# Tuning a nanobody against a STAS domain

A glutamate on a β-strand marks this site, offering a binder both a charged side chain and a backbone to pair with. It belongs to the sulfate transporter/antisigma-factor antagonist STAS from *Saccharophagus degradans*, possibly one domain of a larger protein.

Target: MSQLTVFEVPERFTIAQAQQVYEQLNGLLENNDVENIVLDATDVVKIDAAGLQLLLSFYRTATKFHKPVQWRNPSAELIDSANILGLAAELALDNTVN

Starting nanobody: QVQLVESGGGLVQAGGSLRLSCAVSGRTSSIKVVGWFRQAPGKEREFVAGISWRNGYTYVADSAKGRFTISRDNAKNSVYLQMDSLKPEDTALYYCAAIADTNFYEVYSESDYNYWGQGTQVTVSS

The predicted pose of the binder on its target:
């Protein structure tokens, strides 16, 4: 019964990956059968401002569409980058800052 | 090009245990999830358990929780399903399957599994 869609954030998620990731994430938002989304960030070793802004846009839109999004294993690099750019709270990552 | 070969099926008495193995070969770097499905006679194929290939996160169907454990051995490129406290209703053809070549997937949806083994029979007698 449970619908669980896992999106694996790429190991390197920078401007170079942005168009492909945007199309994949937008597909999740447009698919009425997708109800619960997990962002798995276990392997993230590099993310830049484009990647973070794309995740933020996705998170905000998914919230408006009532599609709960949760993190799985956000890497230290993801958390650090989000904090440096001031986006951690909006991505629900601010309570993991050291 | 991923190949999956199941083994370890057989006949076992109710209450017993059995361990299924899935040998994975080919382009294993593209694999995201390896899972077990089963199909009992006259029933639709259903998800049993799955494991994330790279990070080891596990998924277990409610019917198997507390009784079945999925694990992996990356040195042998193998995934195991330990089945304990077996019941006659666990009798089924068990398939190993993999999700590969994608950044996103629905773990419980068999349509997202793009590689399948041939199946191994498990029969649990009363």
């Amino acid at each position: 019964m449970s619908q669980l869609t896992v999106f694996e954030v790429p190991e390197r998620f920078t401007i170079a990956q942005a168009q492909q990731v945007y199309e994949q994430l937008n597909g999740l938002l447009e698919n009425n059968d997708v109800e619960n989304i997990v962002l798995d960030a276990t392997d993230v070793v590099k993310i830049d401002a484009a990647g973070l802004q794309l995740l933020l846009s996705f998170y905000r839109t998914a919230t408006k569409f009532h599609k709960p999004v949760q993190w799985r294993n956000p890497s230290a690099e993801l958390i650090d980058s989000a904090n440096i750019l001031g986006l951690a709270a909006e991505l629900a990552l601010d309570n993991t800052v050291n | 090009q991923v190949q999956l070969v199941e083994s370890g099926g057989g006949l076992v008495q109710a209450g017993g245990s059995l361990r299924l193995s899935c040998a994975v070969s080919g382009r294993t770097s593209s694999i995201k999830v390896v899972g077990w499905f089963r199909q009992a006679p006259g029933k639709e194929r259903e998800f049993v358990a799955g494991i994330s290939w790279r990070n080891g996160y596990t998924y277990v169907a409610d019917s198997a929780k507390g009784r079945f454990t999925i694990s992996r051995d990356n040195a042998k490129n193998s995934v195991y399903l330990q089945m304990d406290s077996l019941k006659p209703e666990d009798t089924a053809l068990y398939y190993c399957a993999a999700i590969a070549d994608t950044n996103f997937y629905e773990v419980y949806s068999e349509s997202d599994y793009n590689y399948w083994g041939q199946g191994t029979q498990v029969t649990v007698s009363s």

All structures and binding changes described here were computed, not measured in the laboratory. Residues are numbered sequentially along each chain, without an antibody numbering scheme.

The nanobody's third binding loop, CDR3, initially ran along the target's strand from Leu4 to Glu8. Lys32 of CDR1 formed a salt bridge with Glu8, while CDR2 reached the target's Asp40, Thr42, Asp43 and Arg72. Each mutant was made from, and compared with, the best design so far, called the working design. All swaps were in the nanobody.

## Mutant 1: Tyr105→Leu

The predicted effect of Tyr105→Leu in CDR3 was weaker binding. Tyrosine had paired its backbone with the target's Val6, packed against Val6 and Glu8, and hydrogen-bonded to Glu8. Leucine is smaller and lacks a hydroxyl, but without a reliable model of this complex the cause remained uncertain.

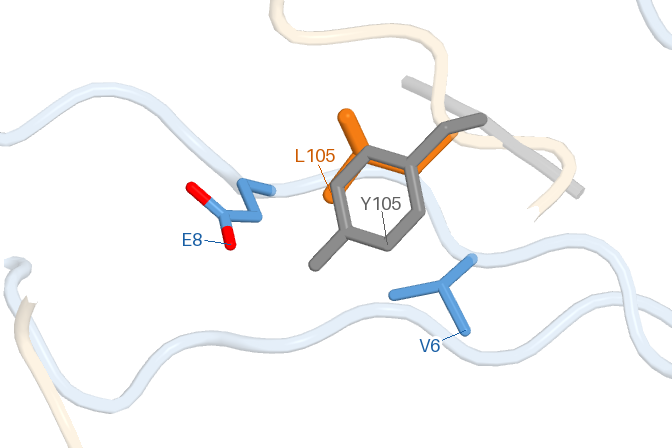
Tyr105→Leu beside Val6 and Glu8, with the old side chain gray, the new one orange and target residues blue. In every panel, a dashed line is a polar contact in that particular model; the text counts only contacts that most of the models share.

## Mutant 2: Arg54→Thr and Tyr59→Thr

All told, the CDR2 mutant with Arg54→Thr and Tyr59→Thr was predicted to bind much more weakly. Arginine had formed a salt bridge with the target's Asp43, and tyrosine had touched Leu4 and Arg72. Short, neutral threonines probably replaced neither, though no dependable pose emerged and the swaps were not separated.

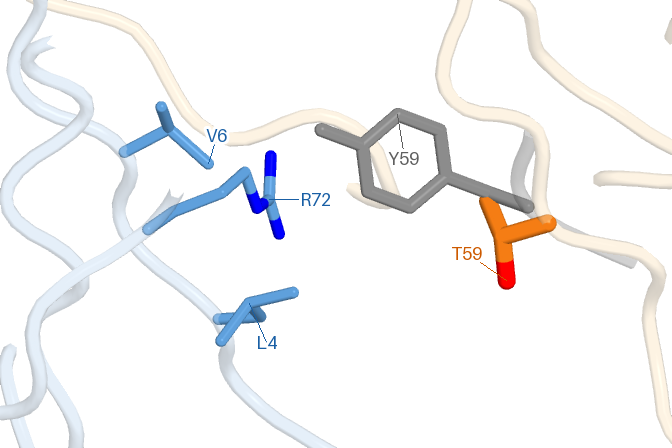
Tyr59→Thr, laid onto the earlier pose, near target Leu4, Val6 and Arg72.

## Mutant 3: Glu106→Pro

With Glu106→Pro introduced in CDR3, the predicted verdict was improvement. Glutamate had hydrogen-bonded to the target's Thr5; proline rested against Gln3 instead. The nanobody's Phe104 gained contact with Thr5, although Asn55 lost Thr42 and Asn103 lost its backbone pairing with Glu8. Proline may have stiffened the loop in a useful shape. This became the working design.

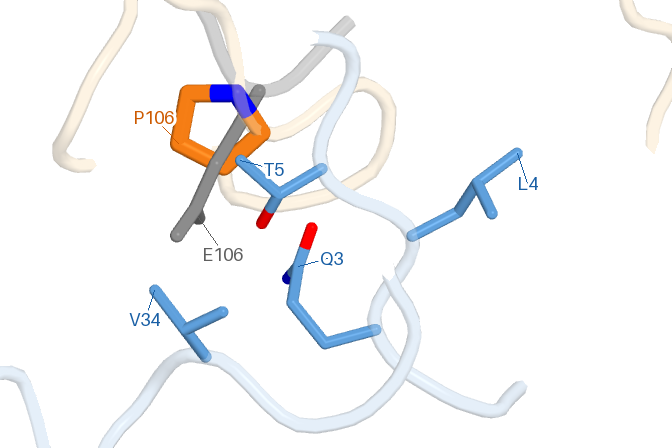
Glu106→Pro near target Gln3, Leu4 and Thr5.

## Mutant 4: Phe104→Glu and Tyr105→Asn

The expected effect of Phe104→Glu with Tyr105→Asn was far weaker binding, and the complex could not be modelled convincingly. Phenylalanine had lain against the target's Thr5, Phe7 and Leu28, and tyrosine against Val6 and Glu8. Two polar replacements in CDR3 probably suited these largely nonpolar contacts poorly.

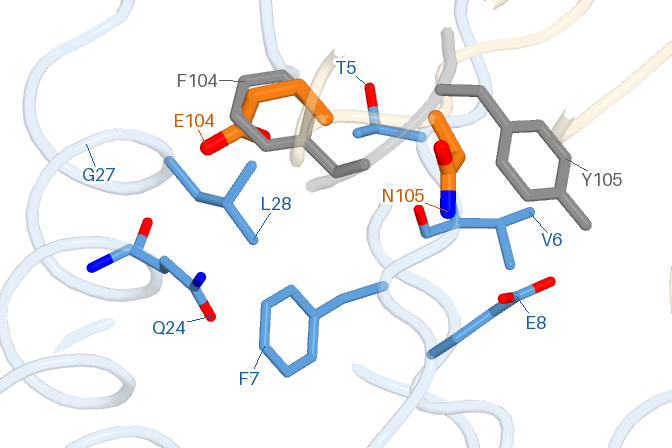
Phe104→Glu and Tyr105→Asn, laid onto the earlier pose, near target Val6, Phe7, Glu8 and Leu28.

## Mutant 5: Tyr105→Thr

Overall, the Tyr105→Thr mutant was computed to bind much more weakly, with no trustworthy pose. Threonine generally suits strands, but it was probably too short and polar to cover the target's Val6 and Glu8 as tyrosine had.

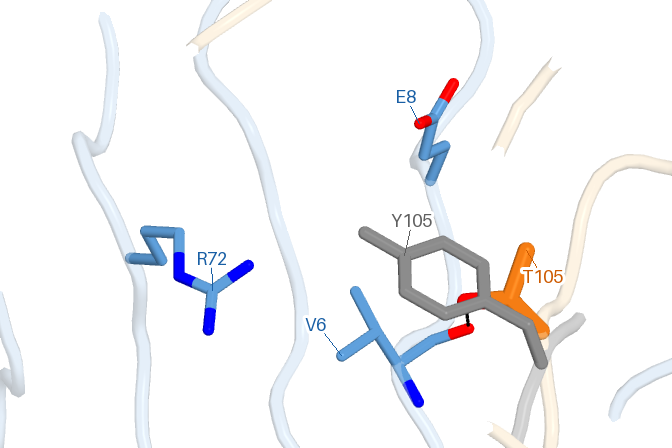
Tyr105→Thr near target Val6, Glu8 and Arg72.

## Mutant 6: Tyr105→Arg

For Tyr105→Arg, the predicted verdict was severe impairment. Arginine might in principle have paired with the target's Glu8, but no credible complex resulted. A flexible, charged side chain apparently could not replace the ring's packing over Val6.

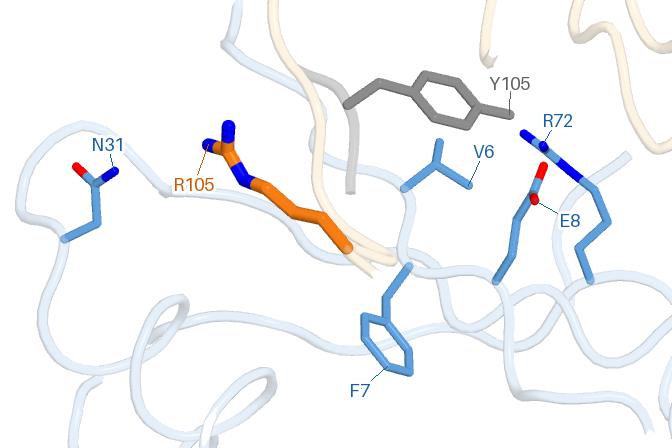
Tyr105→Arg, laid onto the earlier pose, near target Val6, Glu8 and Arg72.

## Mutant 7: Tyr59→Asn and Pro106→Glu

The computed effect of Tyr59→Asn with Pro106→Glu was weaker binding. Asparagine only grazed the target's Leu4 and lost tyrosine's packing and hydrogen bond with Arg72. The restored glutamate hydrogen-bonded to Thr5 and the Leu4 backbone, but it had already ranked below proline. Either swap could have contributed.

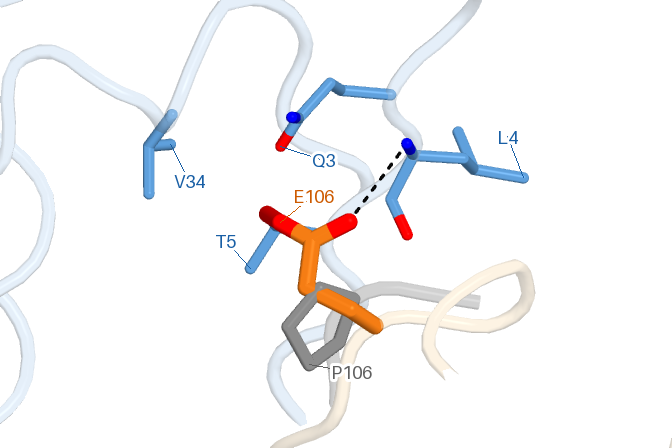
Pro106→Glu near target Gln3, Leu4 and Thr5.

## Mutant 8: Tyr108→Arg

In sum, the Tyr108→Arg mutant was predicted to bind far more weakly and could not be placed reliably. This CDR3 tyrosine had covered the target's Met1 and Leu4, hydrophobic side chains that presumably made poor partners for a charged group.

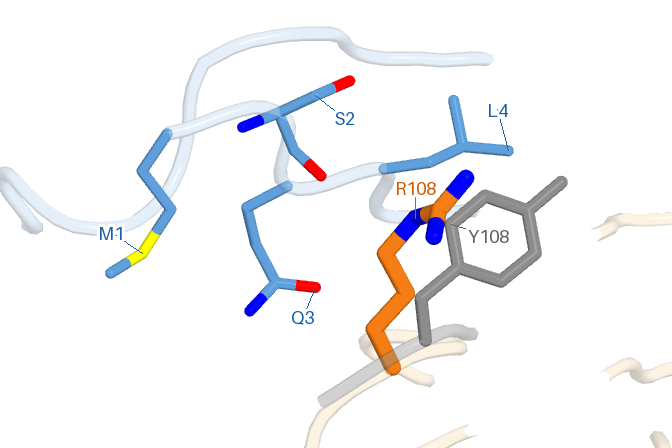
Tyr108→Arg beside target residues Met1 to Leu4.

## Mutant 9: Tyr108→Ile

With Tyr108→Ile, the computed verdict was impairment, milder than with arginine, although the pose was again uncertain. Hydrophobicity alone seemed insufficient: spanning the target's Met1 and Leu4 may have required a broad ring.

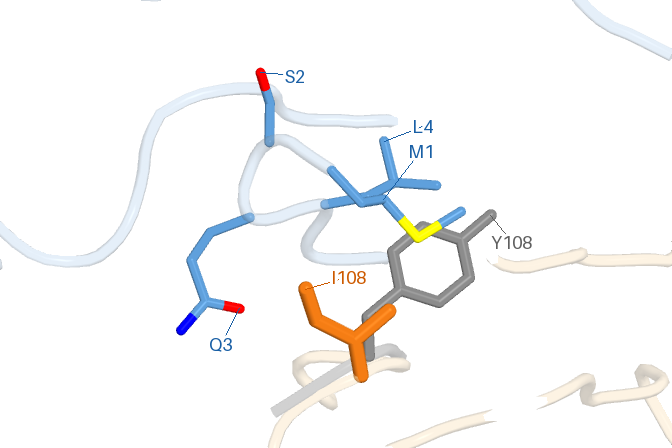
Tyr108→Ile beside target residues Met1 to Leu4.

## Mutant 10: Asn103→Lys and Pro106→Asn

The expected effect of Asn103→Lys with Pro106→Asn in CDR3 was weaker binding. Lysine gave up asparagine's hydrogen bond to the target's Gln24 but paired its backbone with Glu8. Asn106 hydrogen-bonded to Gln3 and packed against Leu4. However, Leu4 lost its backbone bond to the nanobody's Val107 and its contact with Tyr59, which may have outweighed those gains.

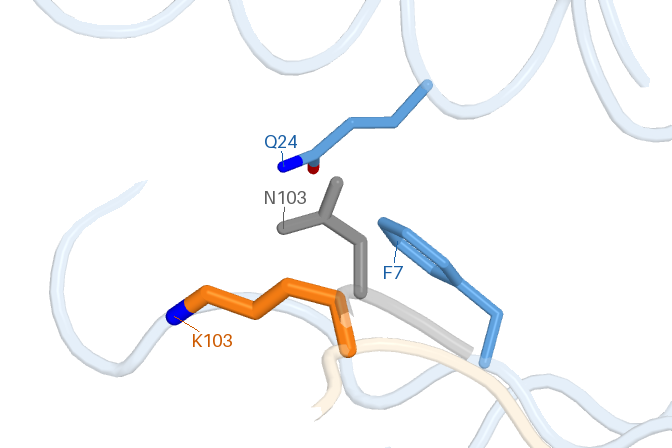
Asn103→Lys near target Phe7 and Gln24.

## Mutant 11: Phe104→His and Tyr105→Pro

Altogether, the mutant with Phe104→His and Tyr105→Pro was predicted to bind much more weakly, with no convincing pose. Histidine offered the target's Phe7 and Leu28 a more polar ring. Proline, lacking an amide hydrogen, probably disturbed backbone pairing with Val6. Neither swap was tested alone.

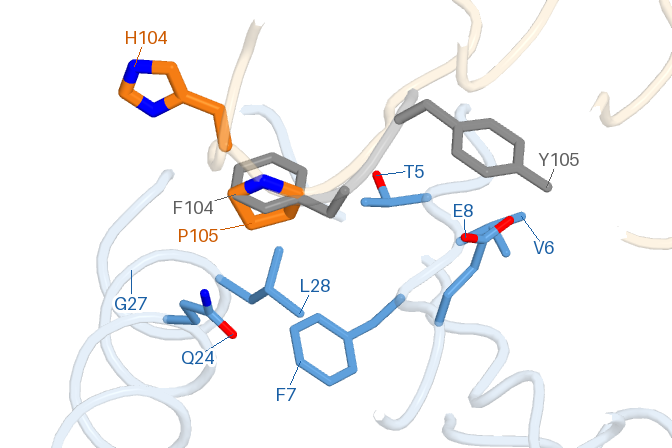
Phe104→His and Tyr105→Pro, laid onto the earlier pose, near target Val6, Phe7 and Leu28.

## Mutant 12: Phe104→Ile

When Phe104→Ile was introduced, the predicted verdict was improvement. Isoleucine kept contact with the target's Phe7 while giving up Thr5 and Leu28. The nanobody's Lys32 now packed against Glu8, and Asn103 regained its backbone bond there. A compact, strand-favoring side chain may have let the loop settle more snugly. This became the working design.

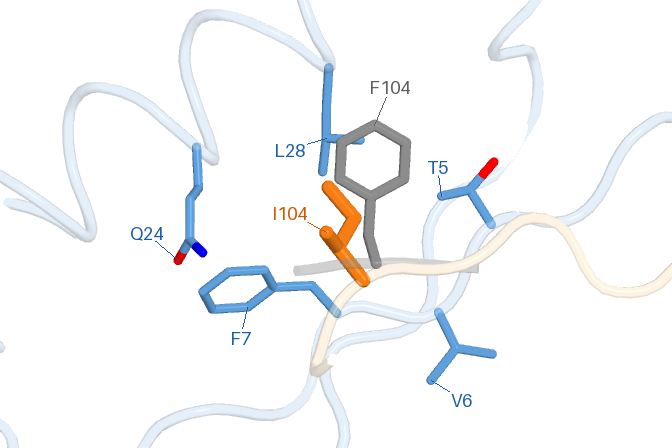
Phe104→Ile near target Thr5, Phe7, Gln24 and Leu28.

## Mutant 13: Arg54→Lys and Asn55→His

The predicted effect of Arg54→Lys with Asn55→His was stronger binding. Lysine preserved the salt bridge to the target's Asp43. Histidine traded asparagine's hydrogen bond to Asp40 for one to Asp43 and packed against Thr42. The nanobody's Tyr57 also gained a hydrogen bond to Thr42, suggesting a better seated CDR2. Both swaps entered the working design, their separate contributions unknown.

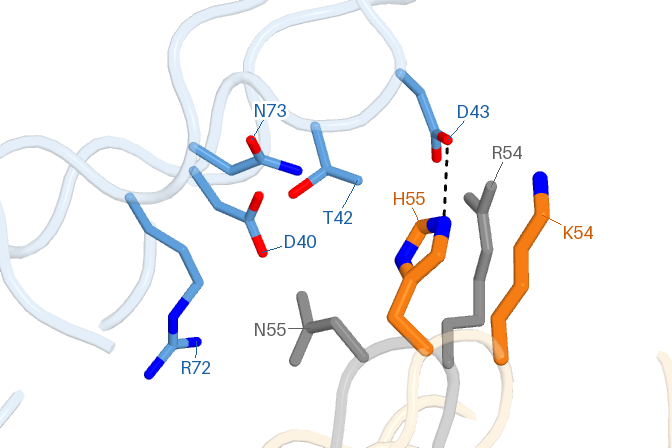
Arg54→Lys and Asn55→His near target Asp40, Thr42 and Asp43.

## Mutant 14: Tyr105→Phe

All told, the Tyr105→Phe mutant was computed to bind more weakly. Phenylalanine kept the backbone pairing with the target's Val6 and the packing against Val6 and Glu8, but lost the hydrogen bond to Glu8. The hydroxyl therefore seemed useful, at least on an aromatic ring in this background.

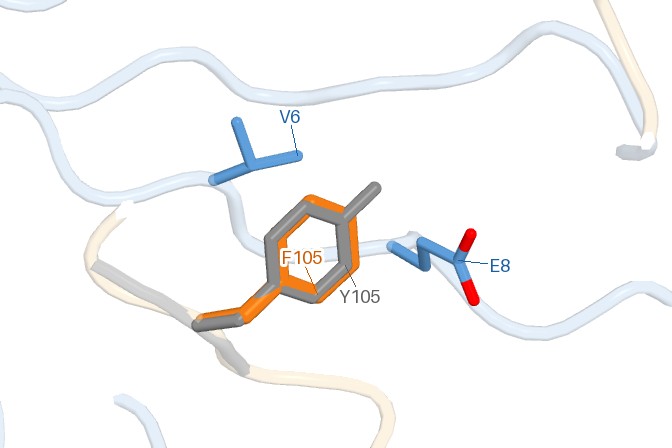
Tyr105→Phe beside target Val6 and Glu8.

## Mutant 15: Tyr57→Phe and Thr102→Val

For Tyr57→Phe with Thr102→Val, the predicted verdict was impairment. Phenylalanine in CDR2 stayed against the target's Arg72 and shifted from Asn98 to Asn73, but could not hydrogen-bond to Thr42. Position 102 in CDR3 only brushed Glu8 either way, yet neighboring Asn103 lost a hydrogen bond to the Glu8 backbone. Either lost bond could have mattered.

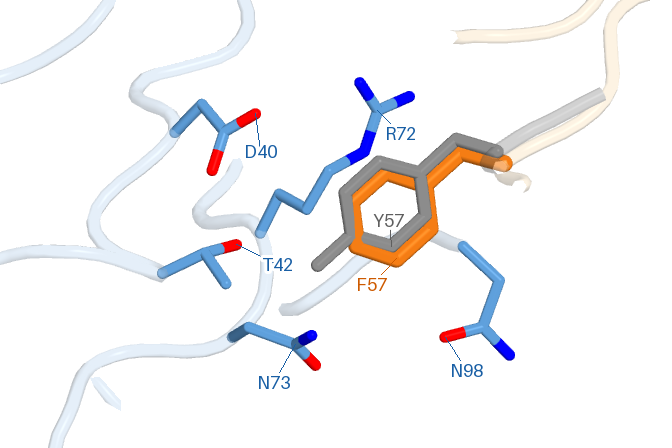
Tyr57→Phe near target Thr42, Arg72, Asn73 and Asn98.

## Mutant 16: Tyr105→Leu and Asp112→Ser

The expected effect of Tyr105→Leu with Asp112→Ser in CDR3 was stronger binding, and both joined the working design. Leucine kept the backbone pairing with the target's Val6 and packed against Val6 and Glu8, without tyrosine's hydrogen bond. Position 112 made no lasting target contact before or after.

The contacts did not explain the gain, since the nanobody's Asn103 added packing on Glu8 but bonds to Gln24 and Leu4 disappeared. Leucine alone had fared worse in the starting design, so its outcome apparently depended on Ser112, the intervening swaps, or both.

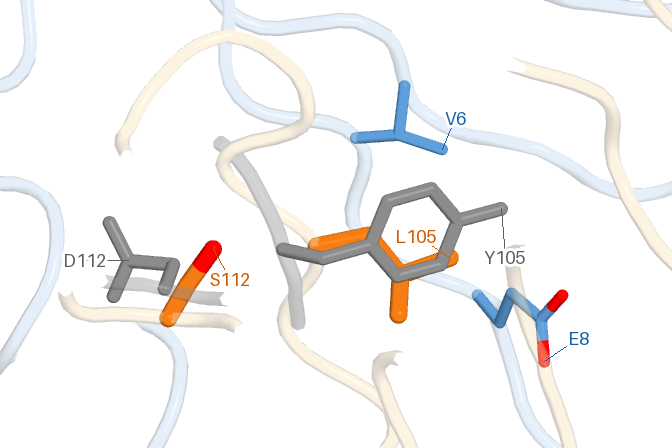
Tyr105→Leu and Asp112→Ser, with target Val6 and Glu8.

## Mutant 17: Tyr59→Leu

On balance, the Tyr59→Leu mutant was predicted to bind far more weakly, and its pose was unreliable. Tyrosine had both packed against and hydrogen-bonded to the target's Arg72. Leucine offered neither a flat ring nor a hydroxyl, and this isolated swap suggested that at least one was needed.

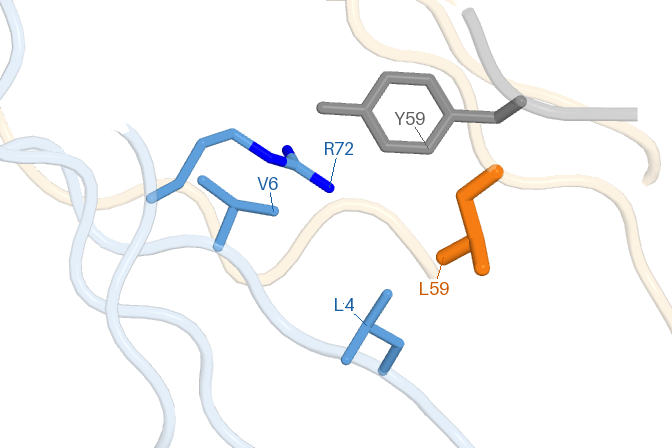
Tyr59→Leu near target Leu4, Val6 and Arg72.

## Mutant 18: Tyr57→Val and Tyr108→His

With Tyr57→Val and Tyr108→His, the computed verdict was severe impairment. Valine still touched the target's Arg72 but lost the hydrogen bond to Thr42. Histidine merely skimmed Gln3 and Leu4, where tyrosine had covered Met1 and Leu4. The nanobody's Tyr59 also shifted its packing from Arg72 to Leu4. Both loops seemed to have loosened.

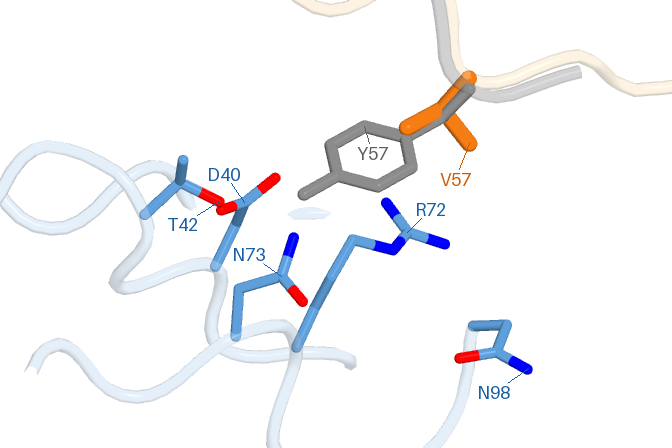
Tyr57→Val near target Asp40, Thr42 and Arg72.

## Mutant 19: Asn103→Pro

The predicted effect of Asn103→Pro was neither stronger nor weaker binding. Proline kept the backbone pairing with the target's Glu8, presumably through its carbonyl, and lost asparagine's additional hydrogen bond. New packing against Phe7 and Gln24 may have compensated. The working design kept asparagine.

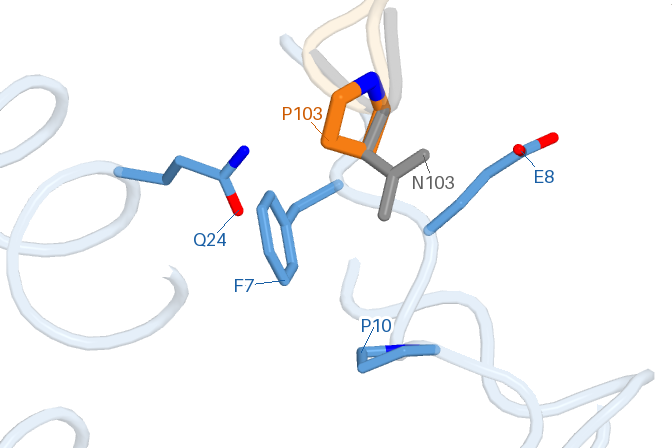
Asn103→Pro near target Phe7, Glu8, Pro10 and Gln24.

## The final design

The best design was mutant 16, carrying Arg54→Lys, Asn55→His, Phe104→Ile, Tyr105→Leu, Glu106→Pro and Asp112→Ser. It was predicted to bind far better than the starting nanobody, with a confidently modelled interface.

Final nanobody: QVQLVESGGGLVQAGGSLRLSCAVSGRTSSIKVVGWFRQAPGKEREFVAGISWKHGYTYVADSAKGRFTISRDNAKNSVYLQMDSLKPEDTALYYCAAIADTNILPVYSESSYNYWGQGTQVTVSS

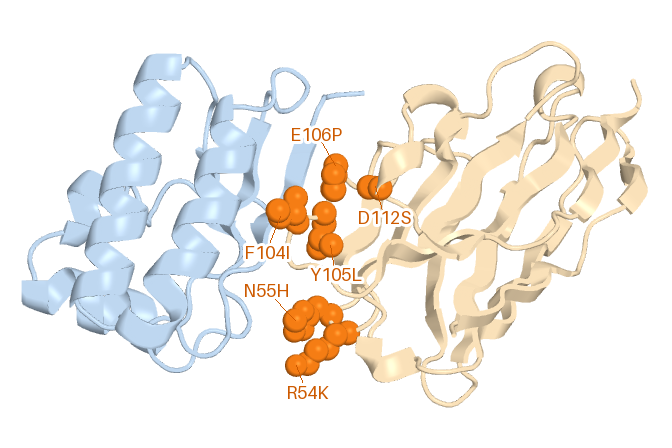
The final complex, with the target pale blue, the nanobody pale orange and side chains that differ from the start as orange spheres.

## What this target wants from a binder

The predictions favored a CDR3 that paired its backbone with the target's Val6 and Glu8, through positions 105 and 103. Around that pairing they preferred isoleucine at 104 against Phe7, proline at 106 by Thr5, and tyrosine at 108 over Met1 and Leu4. Position 105 suited a large, mostly nonpolar side chain: tyrosine or, in the final background with Ser112, leucine. Position 103 accepted asparagine or proline.

In CDR2, the models favored a positive charge at 54 and histidine at 55 facing the target's Asp43, with tyrosines at 57 and 59 supplying rings for Arg72 and hydrogen bonds to Thr42 and Arg72. The nanobody's Lys32 formed a salt bridge with Glu8 in both the starting and final designs, but was never varied.

The predictions argued against short polar residues, arginine or proline at 105, polar residues at 104, and replacing the tyrosines at 57, 59 or 108. The evidence was clearest for 59, 105 and 108, where unfavorable swaps were also tested singly.